Target: Alpha/beta fold hydrolase, from Bacteroidota: MEYKEFNHIKCFVNGIRLHVRMAGDGQPVLLMHGWLGTSYSWRHVAPKLVAAGYRVICPDMRGNGDSDKPLHGYDGLSLVEDMRQMLPQLGVTGKVHAAGWIMGQYGWS
Starting antibody, heavy chain then light chain, each numbered sequentially: VH: QVQLQESGPGLVKPSETLSLTCAVSGYSISDFVLWGWIRQPPGKGLEWIGSILHFGLTFYNPSLKSRVTISVDTSKNQFSLKLSSVTAADTAVYYCAGLQEAGGLFDNWGQGTLVTVSS VL: QSVLTQPPSVSAAPGQKVTISCSGSSSNIGDNDVSWYQQLPGTAPKKLIYDNSNRPSGIPDRFSGSKSGTSATLGITGLQTGDEADYYCGTLMDKLEIVFGGGTKLEIK

Backbone model:
């Protein structure tokens, strides 16, 4: 599967609309792009994880790509809350693995 | 600017476990997509050993996977390699490396550390 | 034998051009993007090319890359004595497996 074949999904979370690229079945993995990126930054890694049997979720973070670009809410807590509200709408319950530049800056718990 | 530094014993006896640590500075280990270990026997080419995401998900070279363990300690900003049951064929320069978001493959490498397997 | 095949060595005079080939299969080069590395004697590899043809910041445009089918090519023009090094192709494949070519020694005569 190539990245261009990933699903395009819209989620309304935390007062905004997020664009999400998603594919695969199995244990969910959340891939969050860095400061000036988009979900396209994962075009190399995400398909390889799908081939390894994971369900891969690549949002355009708040203010980026095809997601809404509000004037506020770029603090770490707001970004984490966006992800917390998004995951249940995608049918993700329980444990999820997460990676990306924002994880190091804001932490994931 | 990220800096990676390998550390560990330079000499390992046959049948023992080779153990290395990569210390990461300048960035949090969670800022990178993928961390990996690559080795290069003297006078030979690069061989990927394995990779890890910072939350612990690992991917190993199939030819080595029975002997390899890669782990991460985010609180110390370090990741590590253990290679069990070593022989002289495991003598190599060992590099740690990282892949930031885009770029397709490792873009930041440590300087490498020679590990010799000898009695 | 390496999964990706490179010539063991190439040579040329200063100011000339050289190409370095990397041959693989559909499962590696065919389906995946190629990166190229320069390894100067006694140093770690340095990325020259990613995504088949893109240069990281700081890499001069006399280094170029291309891919066709299951083969990739590194081109170096305006050869300088400081270009004497080993050159490796590499690719990230399904399940995040990574393969490198056997390496090519470039000699400047």
């Amino acid at each position: 599967m190539e990245y261009k074949e990933f699903n395009h999904i819209k989620c309304f979370v935390n007062g905004i609309r997020l664009h999400v690229r998603m594919a695969g079945d199995g244990q969910p993995v959340l891939l969050m792009h860095g400061w000036l990126g988009t979900s396209y930054s994962w075009r190399h890694v995400a398909p390889k994880l799908v081939a390894a049997g994971y369900r891969v979720i690549c949002p355009d973070m708040r203010g980026n790509g095809d997601s809404d670009k509000p004037l506020h809410g770029y603090d770490g807590l707001s970004l984490v809350e966006d992800m917390r509200q998004m995951l249940p709408q995608l049918g993700v319950t329980g444990k999820v693995h997460a990676a990306g530049w924002i994880m190091g800056q804001y932490g994931w718990s | 600017q990220v800096q990676l530094q390998e550390s560990g014993p330079g000499l390992v006896k046959p049948s023992e476990t080779l153990s290395l640590t990569c210390a990461v500075s300048g960035y949090s280990i969670s800022d990178f997509v993928l961390w990996g270990w690559i080795r290069q026997p003297p006078g030979k080419g690069l061989e990927w050993i394995g990779s890890i995401l910072h939350f612990g998900l690992t991917f190993y070279n199939p030819s080595l996977k029975s002997r390899v363990t890669i782990s991460v300690d985010t609180s110390k900003n370090q990741f590590s390699l253990k290679l069990s049951s070593v022989t002289a064929a495991d003598t190599a320069v060992y590099y740690c490396a990282g892949l930031q978001e885009a770029g397709g493959l490792f873009d930041n490498w440590g300087q490498g550390t020679l590990v010799t397997v000898s009695s | 034998q390496s999964v990706l095949t490179q010539p063991p060595s190439v040579s040329a005079a200063p100011g000339q051009k050289v190409t370095i080939s990397c041959s693989g299969s559909s499962s590696n080069i065919g389906d995946n993007d190629v990166s190229w590395y320069q390894q100067l004697p006694g140093t770690a590899p340095k990325k020259l090319i990613y995504d088949n043809s893109n240069r990281p910041s700081g890499i001069p445009d006399r280094f170029s890359g291309s891919k066709s089918g299951t083969s990739a090519t590194l081109g170096i023009t305006g050869l300088q004595t400081g270009d004497e090094a080993d050159y490796y192709c590499g690719t990230l494949m399904d399940k995040l497996e990574i393969v490198f070519g056997g390496g090519t020694k470039l000699e400047i005569k």

Everything below, structures and outcomes alike, is computed; no assay has tested whether any of these designs binds.

## Heavy-chain F55→S + E101→L

Mutant: heavy-chain F55→S + E101→L; predicted classification: affinity-reducing. The starting design stays as the reference. There, F55, in the second heavy-chain loop (CDR-H2), packs against the target's V29, H97 and A99. E101, in CDR-H3, sits against H33 and S41 and hydrogen-bonds to the backbone of G34. The model offers no reliable placement for the variant, so its new contacts can't be read. A likely reason is that small, polar serine cannot replace phenylalanine's apolar surface, while leucine cannot replace glutamate's hydrogen bond. The two effects can't be separated.

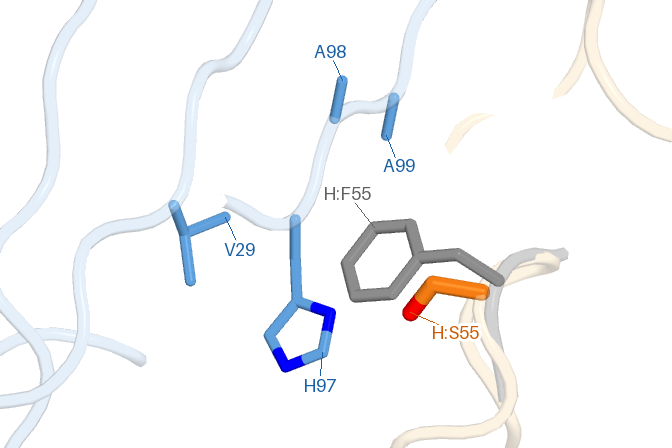
Heavy-chain F55→S near target residues V29, H97, A98 and A99, with the old side chain in gray, the new one in orange and the target in blue, laid onto the earlier design's pose. Each close-up shows one of several predicted models, with close polar atoms joined by dashes; the text counts only contacts that most of the models share.

## Heavy-chain D31→T + F55→Y, light-chain M93→Y

Heavy-chain D31→T + F55→Y with light-chain M93→Y is a predicted loss for binding, and the starting design remains the reference. In it, D31 (CDR-H1) rests against the target's W101, F55 fills its place by V29, H97 and A99, and light-chain M93 (CDR-L3) only grazes K48. The variant has no trustworthy modeled pose. Tyrosine at 55 keeps the aromatic ring but adds a polar hydroxyl in a largely apolar spot, which may be part of the problem. With three mutations together, the blame can't be assigned.

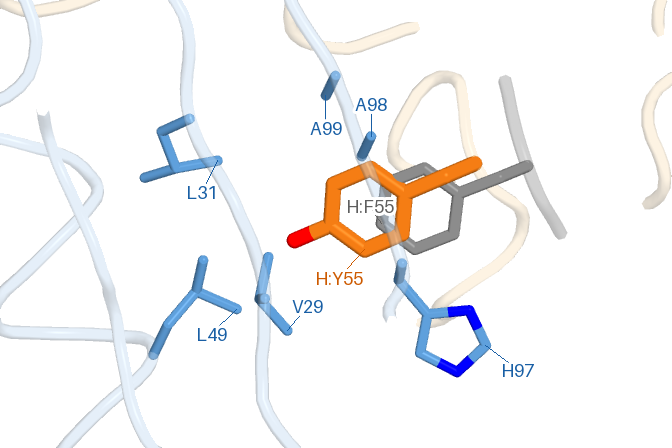
Heavy-chain F55→Y near target residues V29, L31, L49, H97, A98 and A99, laid onto the earlier design's pose.

## Heavy-chain L57→G, light-chain L96→Y

Carrying heavy-chain L57→G and light-chain L96→Y, the complex is predicted to be less stable than the reference, which is still the starting design. Heavy-chain L57 (CDR-H2) packs against the target's Y54, and light-chain L96 (CDR-L3) against V45, K48 and L49. Again the model cannot place the variant with confidence. Glycine has no side chain to offer Y54, and tyrosine is bulkier and more polar than the leucine it replaces. Either change could plausibly contribute.

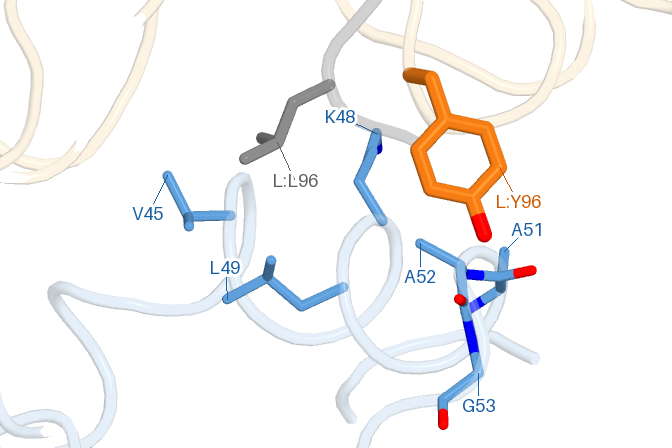
Light-chain L96→Y near target residues V45, K48, L49, A51, A52 and G53, laid onto the earlier design's pose.

## Heavy-chain F55→L

The modeled complex suggests that heavy-chain F55→L, versus the reference, tightens binding to the target. This variant becomes the new reference, and as a single mutation it earns the predicted gain alone. The contacts don't explain it: F55 packs against V29, H97 and A99, whereas L55 makes only light contact with A98, A99 and G100. Elsewhere, the backbone of heavy-chain E101 gains a hydrogen bond to R43, while light-chain D51 loses one to H44.

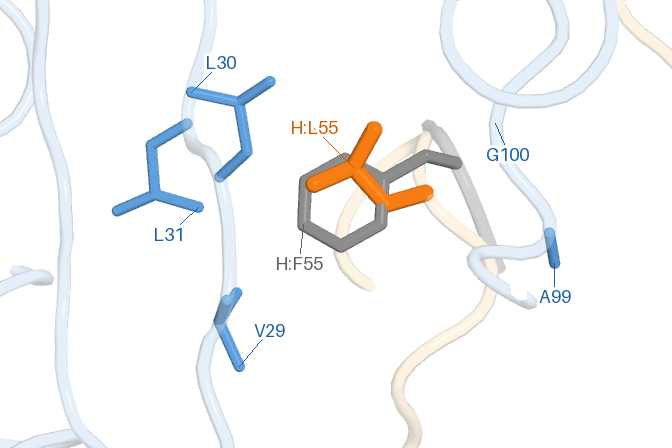
Heavy-chain F55→L near target residues V29, L30, L31, A99 and G100, with the old binder laid onto the new pose.

## Heavy-chain L55→F, light-chain M93→D + D94→A

Introduce heavy-chain L55→F with light-chain M93→D + D94→A, and what you get is a large predicted decline in binding. The reference keeps L55. Its light-chain M93 lies loosely by the target's K48, and its D94 packs against A51. No dependable pose exists for the variant, so the contacts don't account for the size of the drop. Restoring phenylalanine undoes the preceding mutation, but the light-chain changes arrive with it, and their shares can't be told apart.

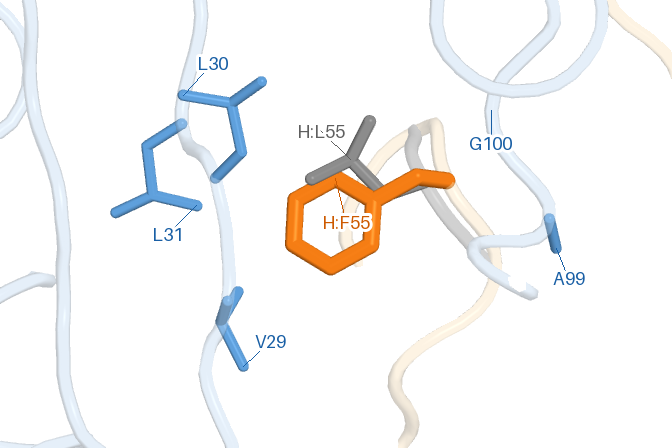
Heavy-chain L55→F near target residues V29, L30, L31, A99 and G100, laid onto the earlier design's pose.

## Heavy-chain H54→Y + E101→D

Annotation: heavy-chain H54→Y + E101→D, probably a neutral change by prediction. The reference is kept. Its H54 (CDR-H2) merely brushes the target's G100, while Y54 packs against A99, G100, M103 and G104 and hydrogen-bonds to the backbone of G104. At 101, aspartate keeps the packing on S41 and the backbone hydrogen bond to R43. It adds a salt bridge with R43 but loses glutamate's hydrogen bond to S41. The extra contacts bring no predicted gain, and the model doesn't show why.

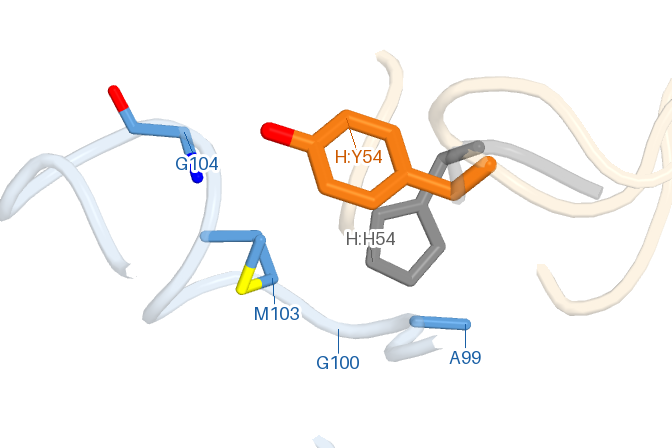
Heavy-chain H54→Y near target residues A99, G100, M103 and G104, with the old binder laid onto the new pose.

## Heavy-chain L55→Y + G56→S

Mutant: heavy-chain L55→Y + G56→S; predicted classification: affinity-reducing. The reference still carries L55 and G56. L55 touches A98, A99 and G100 lightly, and G56 has no lasting contact with the target. Y55 packs against M103 instead, and S56 just reaches H97. Meanwhile, heavy-chain E101 loses its hydrogen bonds to S41 and R43, although light-chain D51 regains one to H44. The lost polar contacts around E101 may outweigh the new ones.

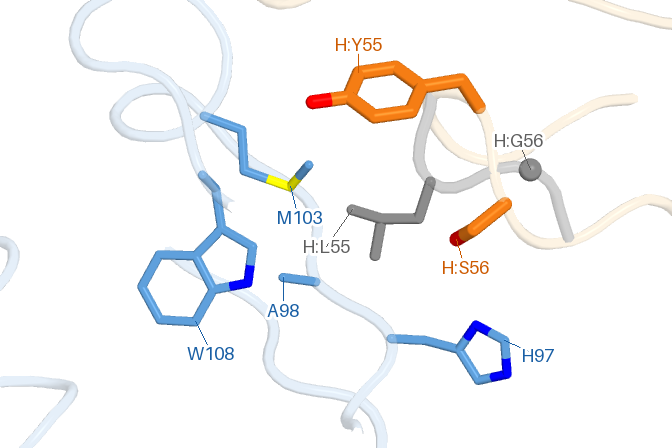
Heavy-chain L55→Y + G56→S near target residues H97, A98, M103 and W108, with the old binder laid onto the new pose.

## Heavy-chain L55→F + E101→Y, light-chain M93→G

Heavy-chain L55→F + E101→Y with light-chain M93→G is a large predicted loss for binding, so L55, E101 and M93 all stay in the reference. There, E101 hydrogen-bonds to the target's S41 and, through its backbone, to R43. The variant's pose is too uncertain to interpret. Tyrosine lacks glutamate's negative charge, which may matter beside positively charged R43, but the three mutations cannot be untangled.

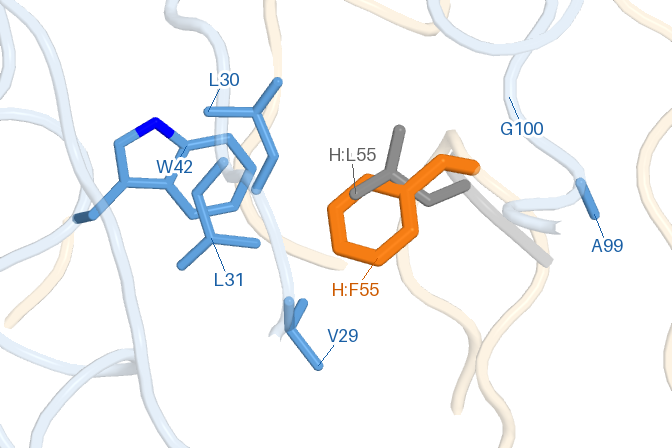
Heavy-chain L55→F near target residues V29, L30, L31, W42, A99 and G100, laid onto the earlier design's pose.

## Heavy-chain G103→A, light-chain D33→E

Carrying heavy-chain G103→A and light-chain D33→E, the complex is predicted to be more stable than the reference, and it takes over as the new one. Light-chain D33 (CDR-L1) has no lasting contact beforehand. E33 packs against and hydrogen-bonds to the target's H44 and forms a salt bridge with K48. Heavy-chain G103 (CDR-H3) grazes H44, and A103 makes no steady contact. The pose also shifts, moving E101 from S41 and R43 to H33 and the backbone of G34. Glutamate's longer acidic side chain suits lysine, a plausible but unisolated source of the gain.

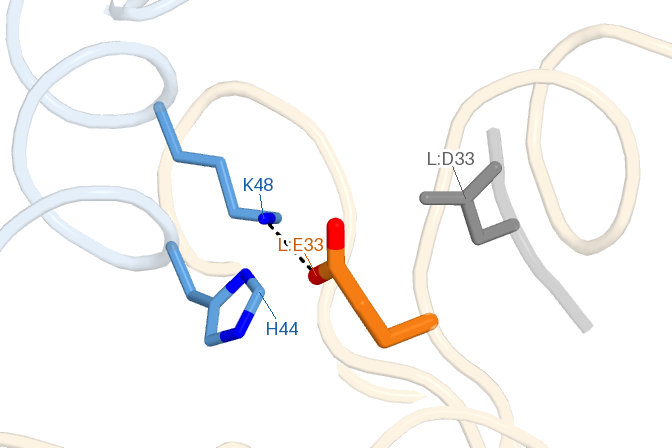
Light-chain D33→E near target residues H44 and K48.

## Heavy-chain H54→Y + G104→A

The modeled complex suggests that heavy-chain H54→Y + G104→A, versus the reference, tightens binding to the target. Both mutations are carried forward. H54 hydrogen-bonds to the backbone of A98, whereas Y54 only skims that residue. G104 (CDR-H3) has no steady contact, but A104 packs against H44. The backbones of heavy-chain A102 and the target's S41 also form a hydrogen bond, while heavy-chain L53 loses its packing on L49. Alanine's small apolar side chain may help at 104, though the pair was not tested separately.

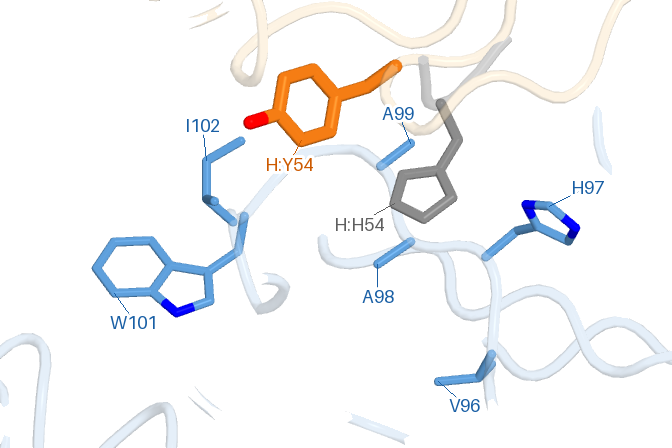
Heavy-chain H54→Y near target residues V96, H97, A98, A99, W101 and I102.

## Heavy-chain S30→H + L55→F, light-chain D94→A

Introduce heavy-chain S30→H + L55→F with light-chain D94→A, and what you get is a predicted improvement in binding, and a new reference. S30 (CDR-H1) shares a backbone-to-backbone hydrogen bond with G100. H30 instead packs against W101 and hydrogen-bonds to the backbone of M32. F55 now packs against V29, L31, H97, A98 and W101, where L55 barely met H97 and A98. Light-chain D94 gives up its packing on A51.

The pose shifts too: heavy-chain Y54 gains packing on M32 and a hydrogen bond to its backbone, while E101 loses contacts with H33, G34 and W42. Aromatic side chains facing an apolar, tryptophan-containing patch offer a reasonable explanation, but no single mutation can claim the gain.

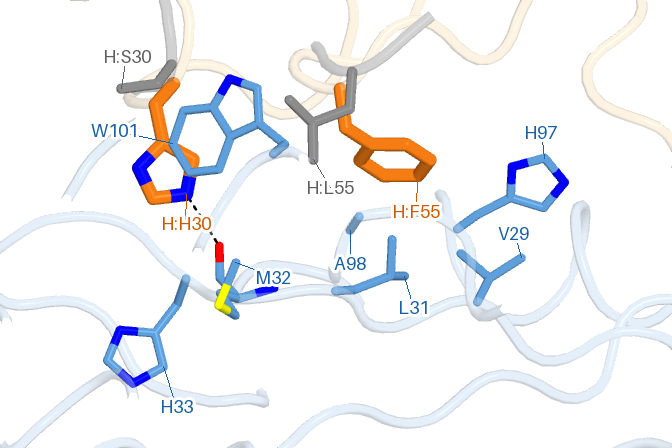
Heavy-chain S30→H + L55→F near target residues V29, L31, M32, H33, H97, A98 and W101, with the old binder laid onto the new pose.

## Heavy-chain E101→D + A102→E

Annotation: heavy-chain E101→D + A102→E, probably a better binder by prediction. It becomes the reference. D101 keeps E101's packing on S41 and hydrogen bond to it, and adds a backbone hydrogen bond to R43. A102 only skims R43 and H44, while E102 hydrogen-bonds to both through its backbone. Heavy-chain V33 also gains packing on S41. The added hydrogen bonds may explain the gain, but they don't show that glutamate's side chain is responsible.

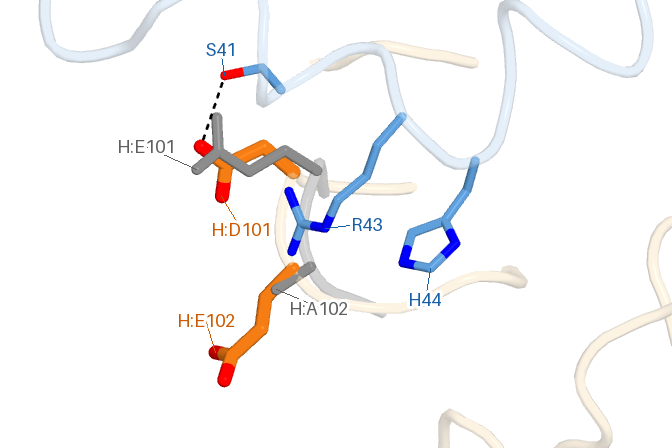
Heavy-chain E101→D + A102→E near target residues S41, R43 and H44.

## Heavy-chain H30→I + Y54→H

Mutant: heavy-chain H30→I + Y54→H; predicted classification: affinity-reducing. The reference keeps H30 and Y54. I30 packs against G34, W35 and W101 but loses histidine's hydrogen bond to the backbone of M32. H54 retains its own hydrogen bond there and its packing on W42, gains A99, and gives up M32 and W101. F55 also trades W101 for A99. Reduced contact with W101 may contribute, though the two mutations are not separated.

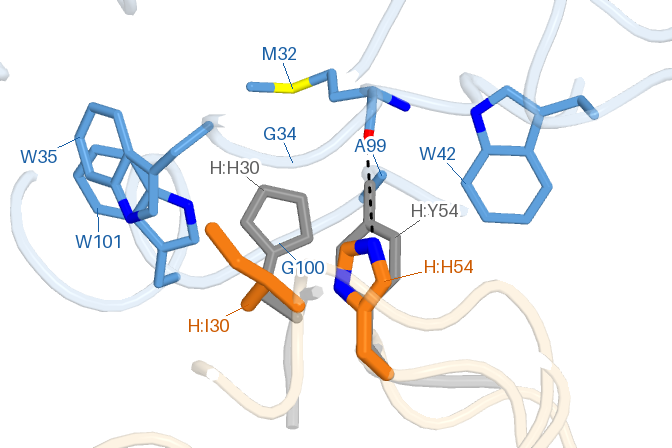
Heavy-chain H30→I + Y54→H near target residues M32, G34, W35, W42, A99, G100 and W101.

## Heavy-chain H30→K + Y54→E

Heavy-chain H30→K + Y54→E is a large predicted loss for binding, and neither mutation is kept. K30 still packs against W101, and reaches G104, but the hydrogen bond to the backbone of M32 is gone. Y54's hydrogen bond to that same backbone disappears as well, along with its packing on M32 and W42, leaving E54 with a faint touch on W101. A charged glutamate is a poor substitute for an aromatic ring against these largely apolar neighbors, which probably accounts for some of the loss.

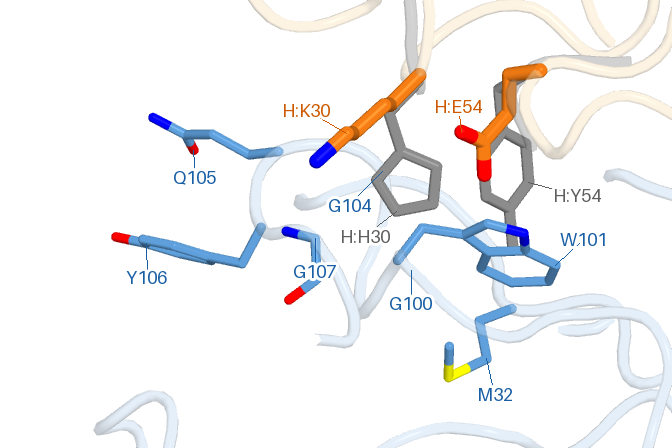
Heavy-chain H30→K + Y54→E near target residues M32, G100, W101, G104, Q105, Y106 and G107.

## Heavy-chain L57→F + E102→S

Carrying heavy-chain L57→F + E102→S, the complex is predicted to be less stable than the reference, which keeps L57 and E102. F57 holds the packing on Y54 and adds H97, yet heavy-chain F55 loses V29. S102 stays near R43 and H44 but without the backbone hydrogen bonds seen with E102. Those losses may outweigh the larger aromatic surface at 57, but the pair leaves each share unknown.

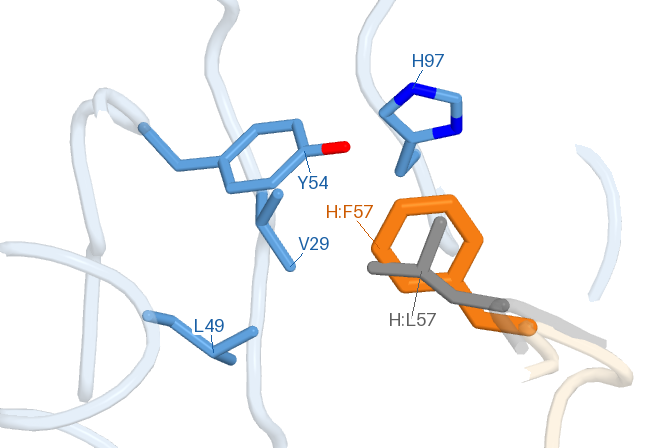
Heavy-chain L57→F near target residues V29, L49, Y54 and H97.

The overall best by prediction is therefore the variant that introduced heavy-chain E101→D + A102→E, with a large predicted gain over the starting design.

Final design, heavy chain then light chain: VH: QVQLQESGPGLVKPSETLSLTCAVSGYSIHDFVLWGWIRQPPGKGLEWIGSILYFGLTFYNPSLKSRVTISVDTSKNQFSLKLSSVTAADTAVYYCAGLQDEAALFDNWGQGTLVTVSS VL: QSVLTQPPSVSAAPGQKVTISCSGSSSNIGDNEVSWYQQLPGTAPKKLIYDNSNRPSGIPDRFSGSKSGTSATLGITGLQTGDEADYYCGTLMAKLEIVFGGGTKLEIK

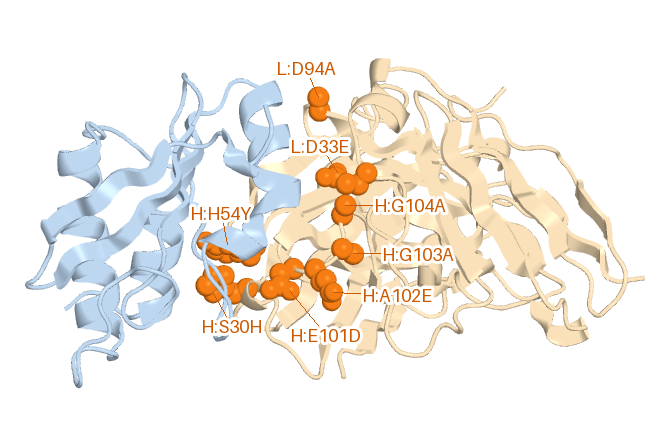
The whole final complex, with the target in pale blue, the binder in pale orange and the side chains that differ from the start as orange spheres.

## What this target wants from a binder

The predictions favor an aromatic, mostly apolar heavy-chain surface against M32, W42, H97 and W101. Tyrosine at 54 and histidine at 30 both hydrogen-bond to the backbone of M32 in the final model. Replacing them together is predicted to hurt, most severely with glutamate and lysine.

Position 55 depends on its surroundings. Leucine alone improves on phenylalanine in the starting design, yet phenylalanine returns in the final one, alongside H30 and Y54. Serine and tyrosine appear there only in weaker combinations.

In CDR-H3, the predictions favor a short acidic side chain at 101, facing S41 and R43; leucine and tyrosine appear only in losing combinations. E102 contributes through its backbone, and A104 gives H44 a small apolar contact. On the light chain, glutamate at 33 suits positively charged K48, while L96 is best left as an apolar contact for V45, K48 and L49.

Heavy-chain L57 also looks worth keeping, since neither glycine nor phenylalanine came with a gain. Most of these lessons come from mutations made together, so they are leads to test one at a time.